A nanobody against a BTB domain: reading an interface one substitution at a time

The target is a BTB domain-containing protein from Strongyloidea, and the sequence used here may be only one domain of it. BTB domains are best known as protein-protein interaction modules. The target's sequence is: MSRNSPIVSRTVRFSESNTDDVINMQRRMRLTHNMEDVSAHHATDIVQLNVGGKRYTTLFETLARSKSSFFNRIMRIDHVTGKVLLFRRNFMVDAEGAIFINRDGDLFAHALQFMRDGKRTALPEKVYTLKQLIRESEFFGMESWKQVLTEQLEIVEKKSNEIADILTGIDAHVGRLTESFYFNGFKK

The site is a patch where helices, strands and loops meet. The helices offered R65 and R73, the strands R76, I77, D78 and L85, and the loops K67, H79 and F87. It is therefore a mixed surface: greasy and aromatic in places, but rich in positive charge.

The binder is a nanobody, a single antibody domain that makes most of its contacts through three loops, CDR1 to CDR3. Its residues are numbered sequentially along the chain. The starting sequence, which served as the first parent, is: EVQLQASGGGFVQPGGSLRLSCAASGSTVSDYDIGWFRQAPGKEREFVSAIFSIDDSASYYADSVKGRFTISRDNSKNTVYLQMNSLRAEDTATYYCAPKVWYDPNLDKQYWGQGTQVTVSS

Predicted structure:
């Protein structure tokens, strides 16, 4: 007999008919008389994600706390009961039942860590990585994360510009000394 | 920020019906999860029903009102409704509408506007 029902193992099997008439009737019923999909999950249960082929394991409450507009389209958690409400038509599952997200899985590690630690999260220092993550923050609708990434990018770019200005000033100074030596000798 | 005004309360006999209205101003009501709550004198405020900002047909009900109450939204009037049927004496309370706060441990307080009184008596 089965089982616990993490999304991966049982697939929290949101099966539905493939006929157009049944699908349209189900959509009409959702529009006029909601049949909420009450799952067997609690906020502290484990959820499996597949982000671009990379698998992640976290808690439903971690995703719900993220203030992500993306995850807010997928789930709600009742703060009194802790029950997880899943909006089955707003996400896909892979063959193993994990919630599938068609994004770069390597970058998602950063998003998930921010959901866990908030502003305490260590941020990358590479400009290219920061720009990629800012785009991911826009996709997931994580405004607090976008803000700290943007601030970090400004800091990193400001440091890079300051180093370049110093080096340019040294080169110009050396050029003036070299020219003075060549044309005027040691006088002047 | 959305501002919500509840109205439509009144006196009704057991088994009767009422429709409450939650009119929104300052923002579009469909951008928020909107909830109905109620509080009887001497009791804690309790959740009644919610309608989600996503998927206009999505709604959620407390067990005590399932099958009797229906929540809906009319975007052209920027208003959420609570149709209450088969009313019982235990439904007597002040009813409030407010943005529904889902699981968010950082939100310390829920601010409540003026409610509308529903009295069910034989």
């Amino acid at each position: 007999m089965s089982r616990n029902s993490p999304i991966v193992s049982r697939t929290v099997r949101f099966s539905e008919s493939n006929t157009d008439d049944v699908i349209n009737m189900q959509r009409r019923m959702r529009l006029t008389h909601n049949m909420e999909d009450v799952s067997a999950h609690h906020a502290t249960d484990i959820v499996q994600l597949n982000v671009g082929g990379k698998r992640y394991t976290t808690l439903f409450e971690t995703l719900a706390r993220s203030k992500s507009s993306f995850f807010n389209r997928i789930m709600r958690i009742d703060h009194v009961t802790g029950k997880v409400l899943l909006f089955r038509r707003n996400f896909m599952v892979d063959a193993e039942g994990a919630i599938f997200i068609n994004r770069d899985g390597d970058l998602f590690a950063h998003a998930l860590q921010f959901m866990r630690d908030g502003k305490r999260t260590a941020l990358p220092e590479k400009v290219y990585t920061l720009k990629q993550l800012i785009r991911e923050s826009e996709f997931f609708g994580m405004e607090s994360w976008k803000q700290v990434l943007t601030e970090q990018l400004e800091i990193v770019e400001k440091k890079s510009n300051e180093i370049a200005d110093i080096l340019t000033g040294i080169d110009a100074h050396v050029g003036r000394l070299t020219e003075s030596f060549y044309f005027n000798g040691f006088k002047k | 920020e959305v501002q919500l005004q509840a109205s439509g309360g009144g006196f009704v006999q057991p088994g009767g019906s009422l429709r409450l209205s939650c009119a929104a101003s300052g923002s579009t009501v469909s951008d928020y999860d909107i909830g109905w709550f109620r509080q009887a004198p001497g009791k804690e405020r309790e959740f009644v029903s919610a309608i989600f900002s996503i998927d206009d047909s999505a709604s959620y009900y407390a067990d005590s009102v399932k099958g009797r109450f229906t929540i809906s939204r009319d975007n052209s009037k920027n208003t959420v409704y609570l149709q209450m049927n088969s009313l019982r004496a235990e439904d007597t309370a002040t009813y409030y509408c407010a943005p529904k706060v889902w699981y968010d441990p950082n939100l310390d307080k829920q601010y409540w506007g003026q409610g509308t009184q529903v009295t069910v008596s034989s």

No binding was measured for anything described here; the structures and the outcomes alike are computed predictions.

In the starting model, D33 in CDR1 formed a salt bridge with the target's R76. In CDR2, F52 packed against R76, L85 and F87, and I54 against R73 and F87. Y60, in the framework, lay against L85. CDR3 supplied the rest: V101 made a backbone hydrogen bond to H79, W102 covered R76, I77, D78 and L85, Y103 bonded to E61 and I77, D104 paired with K67, and P105 rested on R65.

The first design was the binder carrying S57A+Y103K+P105E, which was predicted to underperform the parent sequence in binding the target, so the parent was kept. S57 had made only slight contact with L31. Y103 had hydrogen-bonded to E61, packed on E61, R65, I77 and H79, and shared a backbone-to-backbone bond with I77, while P105 had packed on R65. The variant's modelled pose was too uncertain to read. Replacing an aromatic ring with a charged, flexible lysine probably cost packing, but the three substitutions cannot be separated.

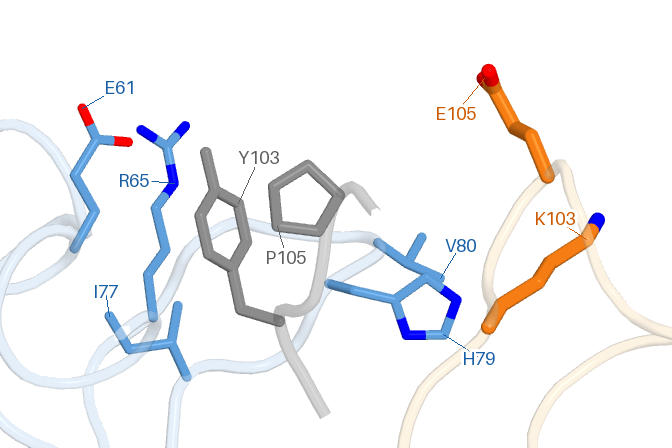
Close-up of Y103K and P105E, old side chains gray and new ones orange, with target residues E61, R65, I77, H79 and V80 in blue. Only one of the repeated predictions is pictured each time, with dashes for its possible hydrogen bonds; only those that persist from model to model count as bonds in the text.

In terms of binding the target, A58I+V101S+Y103W presumably made the binder about on par with the parent sequence, which stayed in place. A58 had no steady contact, whereas I58 packed on H33 and F87. S101 lost the backbone bond to H79 and made only slight contact there. W103 packed on A64, R65 and H79 but gave up the bonds to E61 and I77. The pose shifted, and the binder's D63 gained a salt bridge with K83. New greasy contact may have offset the lost hydrogen bonds.

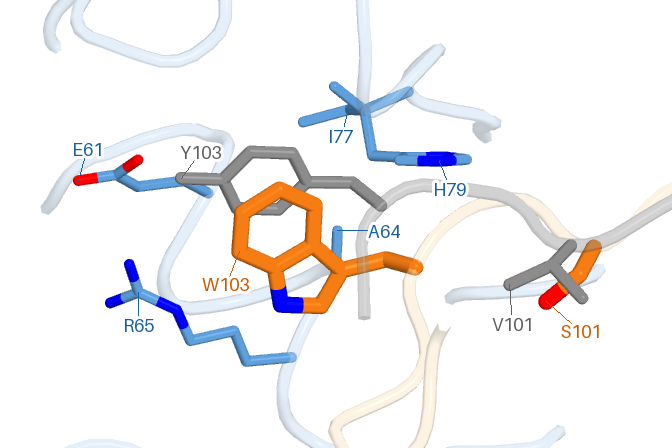
Close-up of Y103W and V101S, with target residues E61, A64, R65, I77 and H79.

When it came to I54E, binding to the target was predicted to get worse, and the parent sequence was retained. I54 had packed on R73 and F87. No reliable pose emerged for E54. A negative charge might have suited R73, but it is a poor partner for the ring of F87, and that mismatch is the likelier reason for the loss.

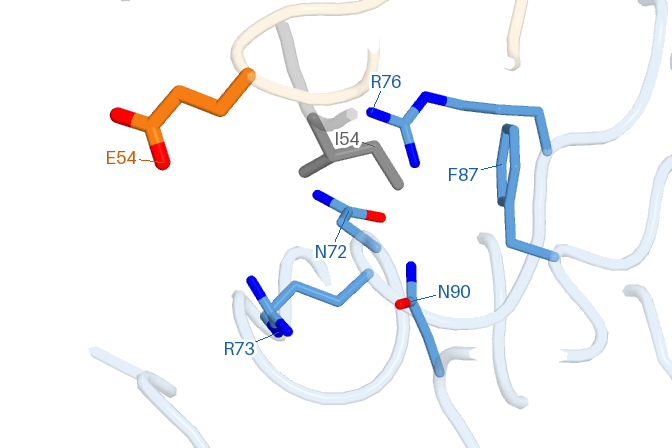
Close-up of I54E laid onto the earlier design's pose, with target residues N72, R73, R76, F87 and N90.

Y103I likely made a looser binder than the parent sequence, which was carried on unchanged. This substitution tested the tyrosine alone. Its side chain had been placed among E61, R65, I77 and H79, with a hydrogen bond to E61. Isoleucine is greasy but has neither an aromatic ring nor a polar group, so it could not replace that bond. The model gave no dependable contacts for I103.

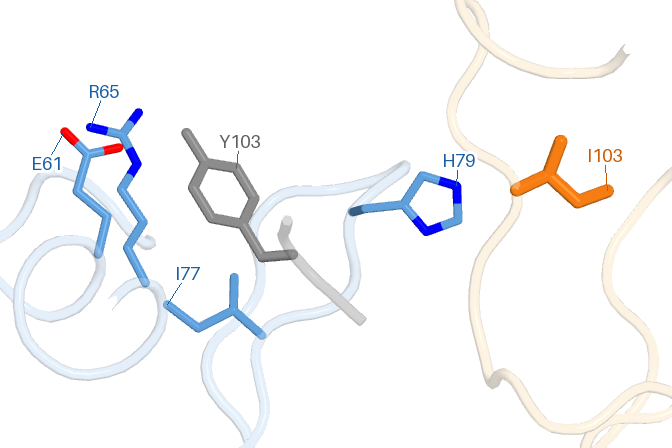
Close-up of Y103I laid onto the earlier design's pose, with target residues E61, R65, I77 and H79.

The F52L variant showed reduced predicted binding to the target, and the parent sequence stood. F52 had packed on R76, L85 and F87. Leucine is also hydrophobic, so greasiness alone was apparently not enough; the flat aromatic ring was probably what mattered beside an arginine and a phenylalanine. The pose of L52 could not be trusted in detail.

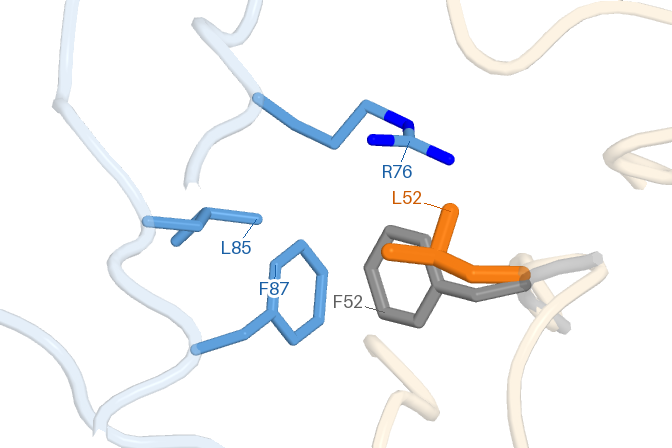
Close-up of F52L laid onto the earlier design's pose, with target residues R76, L85 and F87.

Benchmarked against the parent sequence, the D55Q+S57R+S59K variant was predicted to rank lower for binding, and it was set aside. None of the three CDR2 positions had done much: D55 and S59 had no steady contact, and S57 only brushed L31. The new pose was unclear. The set removed one negative charge and added two positive ones near an arginine-rich surface, so repulsion is a reasonable inference.

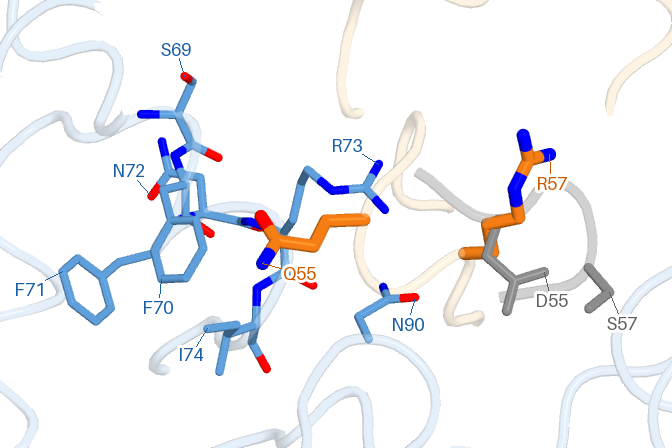
Close-up of D55Q and S57R laid onto the earlier design's pose, with target residues S69, F70, F71, N72, R73, I74 and N90.

Next came the binder carrying D56A+S59G+Y103W, which was expected to underperform the parent sequence in binding the target; the parent remained. D56 and S59 had made no steady contact, while Y103 had held E61 and I77 by hydrogen bonds. Tryptophan keeps an aromatic ring but loses tyrosine's hydroxyl. Since W103 had also appeared in a design that held level, it cannot be blamed alone, and without a confident pose the contacts do not settle the matter.

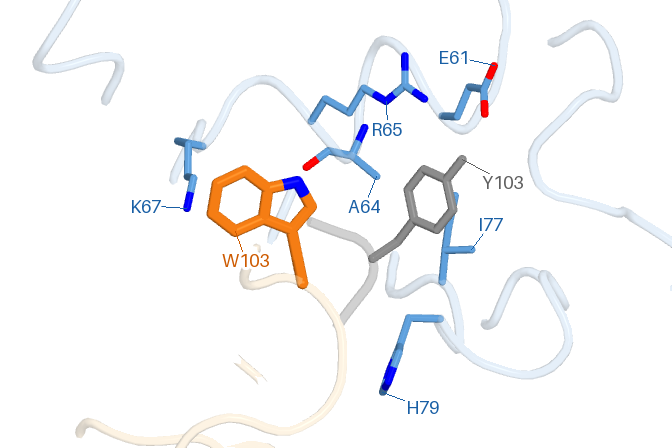
Close-up of Y103W laid onto the earlier design's pose, with target residues E61, A64, R65, K67, I77 and H79.

In terms of binding the target, A58L+K100R+Y103W presumably left the binder roughly equal to the parent sequence, which was not replaced. L58 packed on D37 and F87, where A58 had reached nothing steadily. R100, like K100, found no lasting partner, and W103 kept only slight contact with D78. The pose moved: S57 bonded to R89, Y60 packed on V38 and W102 on K83, while V101 lost its bond to H79 and W102 its packing on R76. Gains and losses seem to have balanced.

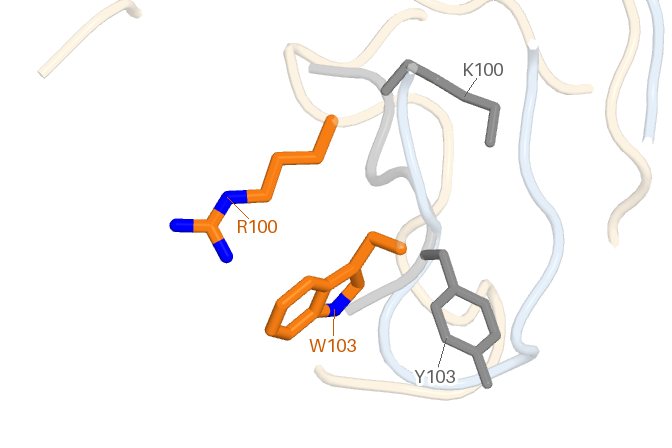
Close-up of Y103W and K100R, the old binder laid onto the new pose, with no target residue close enough to be drawn.

With P105R, binding to the target was predicted to get worse, so the parent sequence continued. P105 had packed on R65. Arginine put a positive charge next to another, and repulsion probably explains the loss, though no firm pose was available to confirm it.

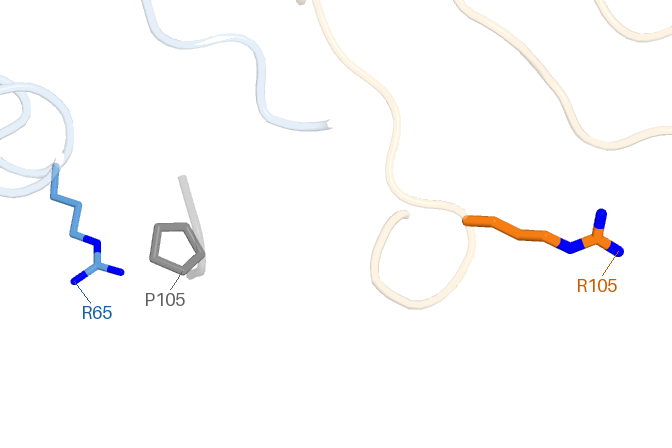
Close-up of P105R laid onto the earlier design's pose, with target residue R65.

S57M likely made the binder neither tighter nor looser than the parent sequence, which was kept. The serine had touched L31 only slightly; the methionine made equally slight contact with R30, N34 and R89. A longer, greasier side chain evidently found no firm hold at this edge.

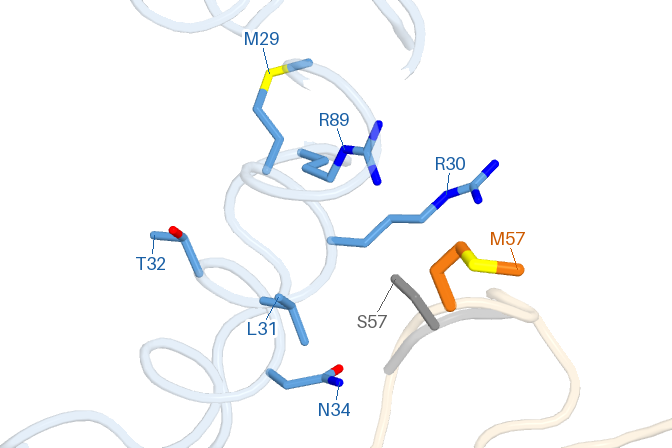
Close-up of S57M, with target residues M29, R30, L31, T32, N34 and R89.

The D55T+S59H+Y103W variant showed reduced predicted binding to the target, leaving the parent sequence in place. D55 and S59 had lacked steady contacts, and Y103 had carried the bonds to E61 and I77. The loss of the negative charge at D55, near a positive surface, may have contributed. The pose was too uncertain to show which substitution did the harm.

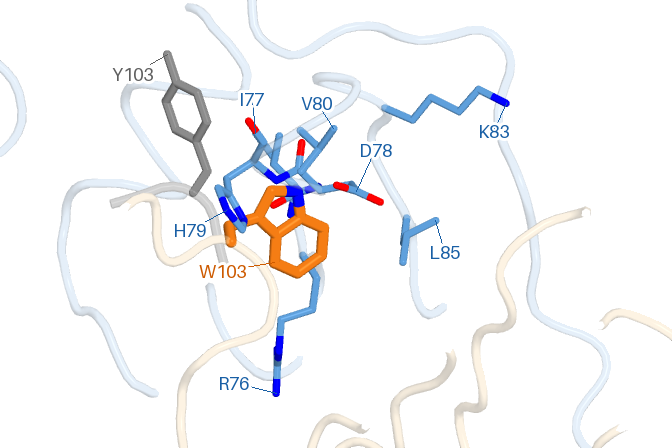
Close-up of Y103W laid onto the earlier design's pose, with target residues R76, I77, D78, H79, V80, K83 and L85.

Benchmarked against the parent sequence, the I54V+A58V+V101E variant was predicted to rank far higher for binding, and it became the new parent. V54 kept the packing on R73 and F87 and added a backbone hydrogen bond to N90. V58 packed on F87, where alanine had made no steady contact. E101 lost the backbone bond to H79 and gained nothing steady in return. The pose shifted, bringing Y103 against N72 and P105 against H79, though Y103 lost its backbone pairing with I77. Compact greasy side chains beside F87 probably helped, but I58 and L58 had reached F87 without any gain, so the credit belongs to the set.

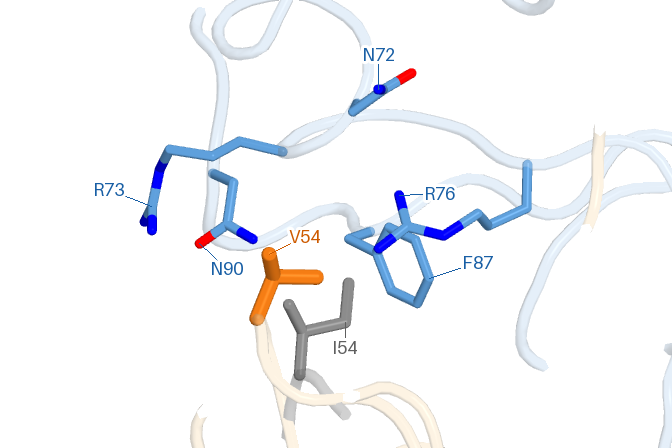
Close-up of I54V, with target residues N72, R73, R76, F87 and N90.

Built on that new parent was the binder carrying V58Y+K100Y+L107P, which was predicted to fall far short of it in binding the target; the parent was kept. Y58 packed on F87 and R89 and hydrogen-bonded to the backbone of R88 and R89. Y100 made slight contact with D78, as K100 had with H79, and position 107 had no steady contact either way. Elsewhere, V54 lost its bond to N90, and Y60 lost both its bond to D78 and its packing there. The bulkier tyrosine at 58 may have displaced these neighbors.

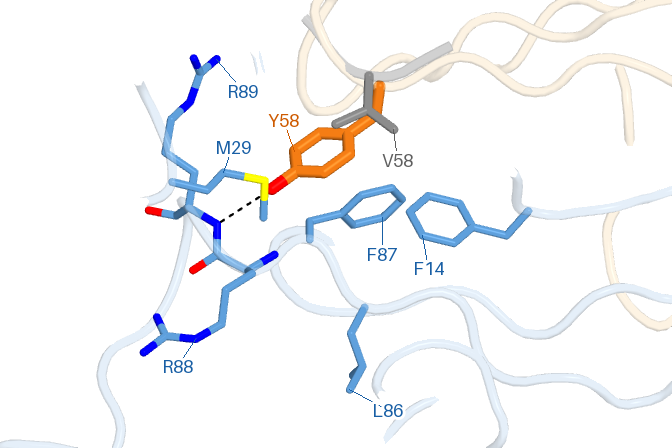
Close-up of V58Y, the old binder laid onto the new pose, with target residues F14, M29, L86, F87, R88 and R89.

In terms of binding the target, Y103N presumably made the binder superior to the parent sequence, and it was carried forward. In the shifted pose, Y103 had hydrogen-bonded to N72 and to the backbone of A64 and M75, while packing on A64, R65 and N72. N103 packed only on A64, but its side chain bonded to the backbone of A64 and I77, and its own backbone bonded to R65 and I77. A small polar side chain probably suited this exposed backbone better than a large ring.

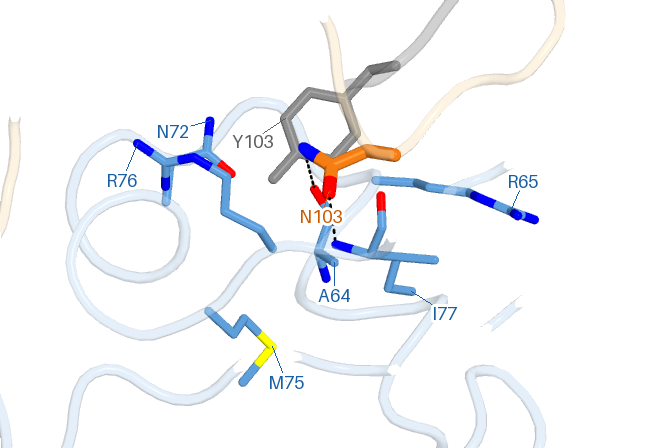
Close-up of Y103N, with target residues A64, R65, N72, M75, R76 and I77.

For F52I+S53Y+K100V, binding to the target was predicted to get much worse, so the parent sequence was unchanged. F52 had still packed on R76, L85 and F87; S53 had only grazed R76, and K100 had grazed D78 and H79. Isoleucine again removed the ring at 52, the likeliest single cause, although the other two substitutions may have added to it. No clear pose was obtained.

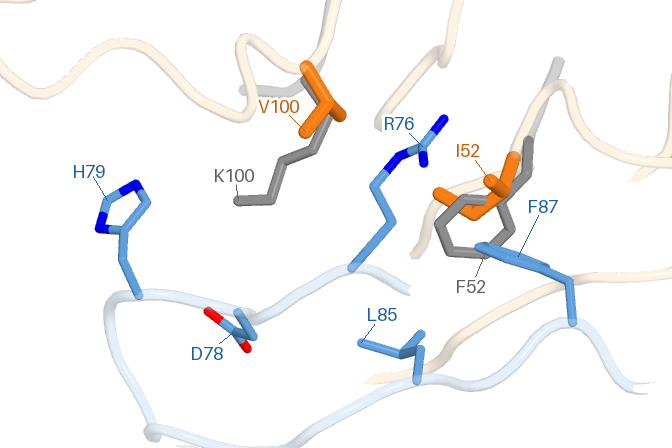
Close-up of F52I and K100V laid onto the earlier design's pose, with target residues R76, D78, H79, L85 and F87.

S57Q likely made the binder neither tighter nor looser than the parent sequence, which held its place. S57 had by now formed a hydrogen bond to R89. Q57 packed on L31 and R89 instead, and the added packing probably paid for the lost bond.

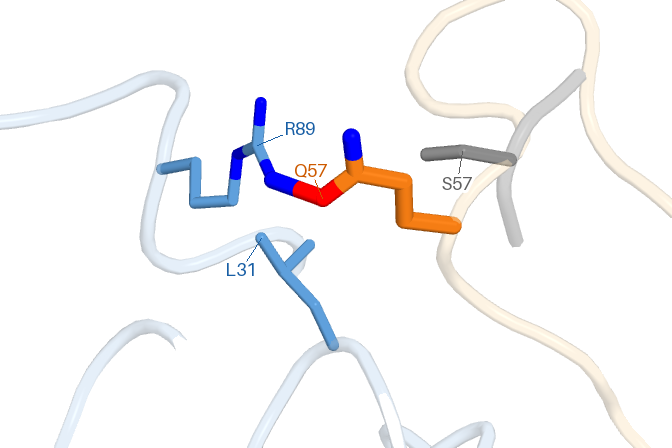
Close-up of S57Q, with target residues L31 and R89.

The D33Y+S57D+V58T variant showed strongly reduced predicted binding to the target, and the parent sequence was retained. D33 had formed the salt bridge with R76, S57 the bond to R89, and V58 the packing on F87. Tyrosine carries no charge to pair with R76, which is a likely part of the loss. The pose was unreliable, so the shares of the other two remain unknown.

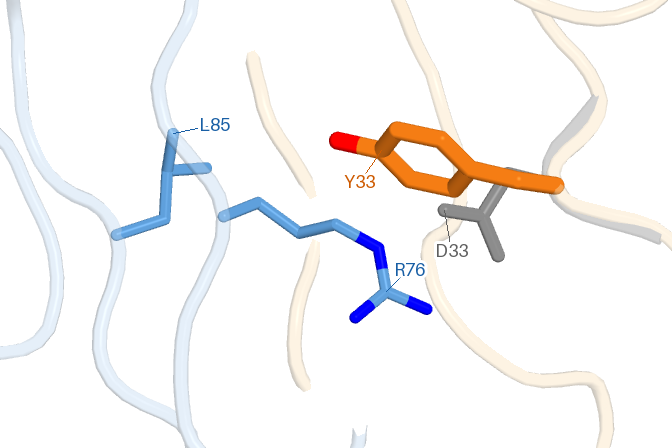
Close-up of D33Y laid onto the earlier design's pose, with target residues R76 and L85.

Benchmarked against the parent sequence, the D55V+E101H+W102Q variant was predicted to rank far lower for binding, and it was not adopted. D55 had packed on F87, E101 had made slight contact with H79, and W102 had covered R76, I77, D78 and L85. Glutamine cannot replace so broad an aromatic surface, which probably accounts for much of the damage, though the three changes came together and no confident pose was found.

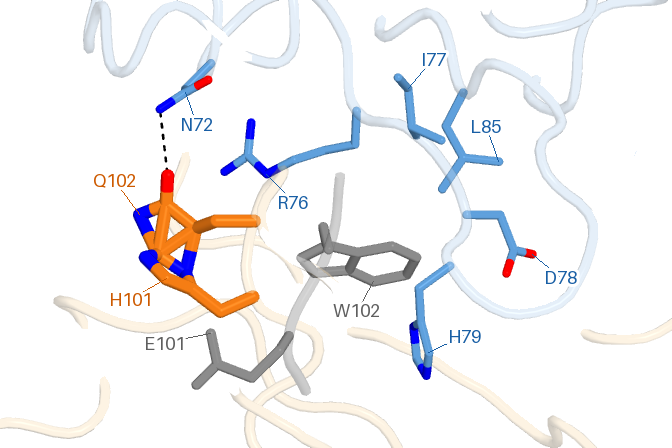
Close-up of W102Q and E101H, with target residues N72, R76, I77, D78, H79 and L85.

The best design was therefore the starting nanobody with I54V+A58V+V101E+Y103N, predicted to bind far better than the start, with moderate confidence in its interface. Its sequence is: EVQLQASGGGFVQPGGSLRLSCAASGSTVSDYDIGWFRQAPGKEREFVSAIFSVDDSVSYYADSVKGRFTISRDNSKNTVYLQMNSLRAEDTATYYCAPKEWNDPNLDKQYWGQGTQVTVSS

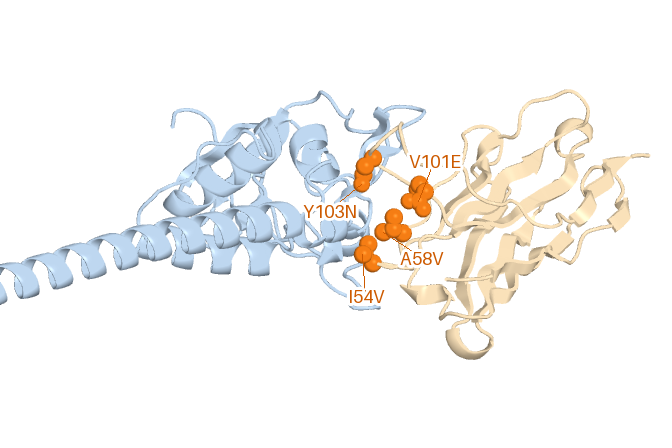
The whole final complex, target pale blue and binder pale orange, with the side chains that differ from the start as orange spheres.

What the predictions favor for this target is a greasy, partly aromatic core framed by well-placed polar groups. Position 52 wants a phenylalanine against R76, L85 and F87; leucine alone was worse, and isoleucine failed in company. W102 covers the neighboring strands and is best kept, though its one replacement was not tested alone. Position 54 wants a compact hydrophobic residue beside R73 and F87, not a negative charge. At 58, valine served best, but only as part of a set; isoleucine and leucine held level in theirs, while tyrosine and threonine sat in designs that fell far behind.

Around that core, D33 should probably keep its negative charge for R76. At 103, the predictions favor a small polar side chain that can bond to the target's backbone; asparagine's gain was seen alone, but only in the shifted pose. Position 57 tolerates serine, methionine or glutamine. Proline at 105 is the safer choice, since arginine beside R65 was worse and glutamate was tried only in a losing set. D55 is also best left alone, as every design that changed it lost ground, always with other substitutions. Above all, avoid adding positive charge against this arginine-rich surface, and avoid trading the aromatic residues at 52 and 102 for smaller or more flexible ones.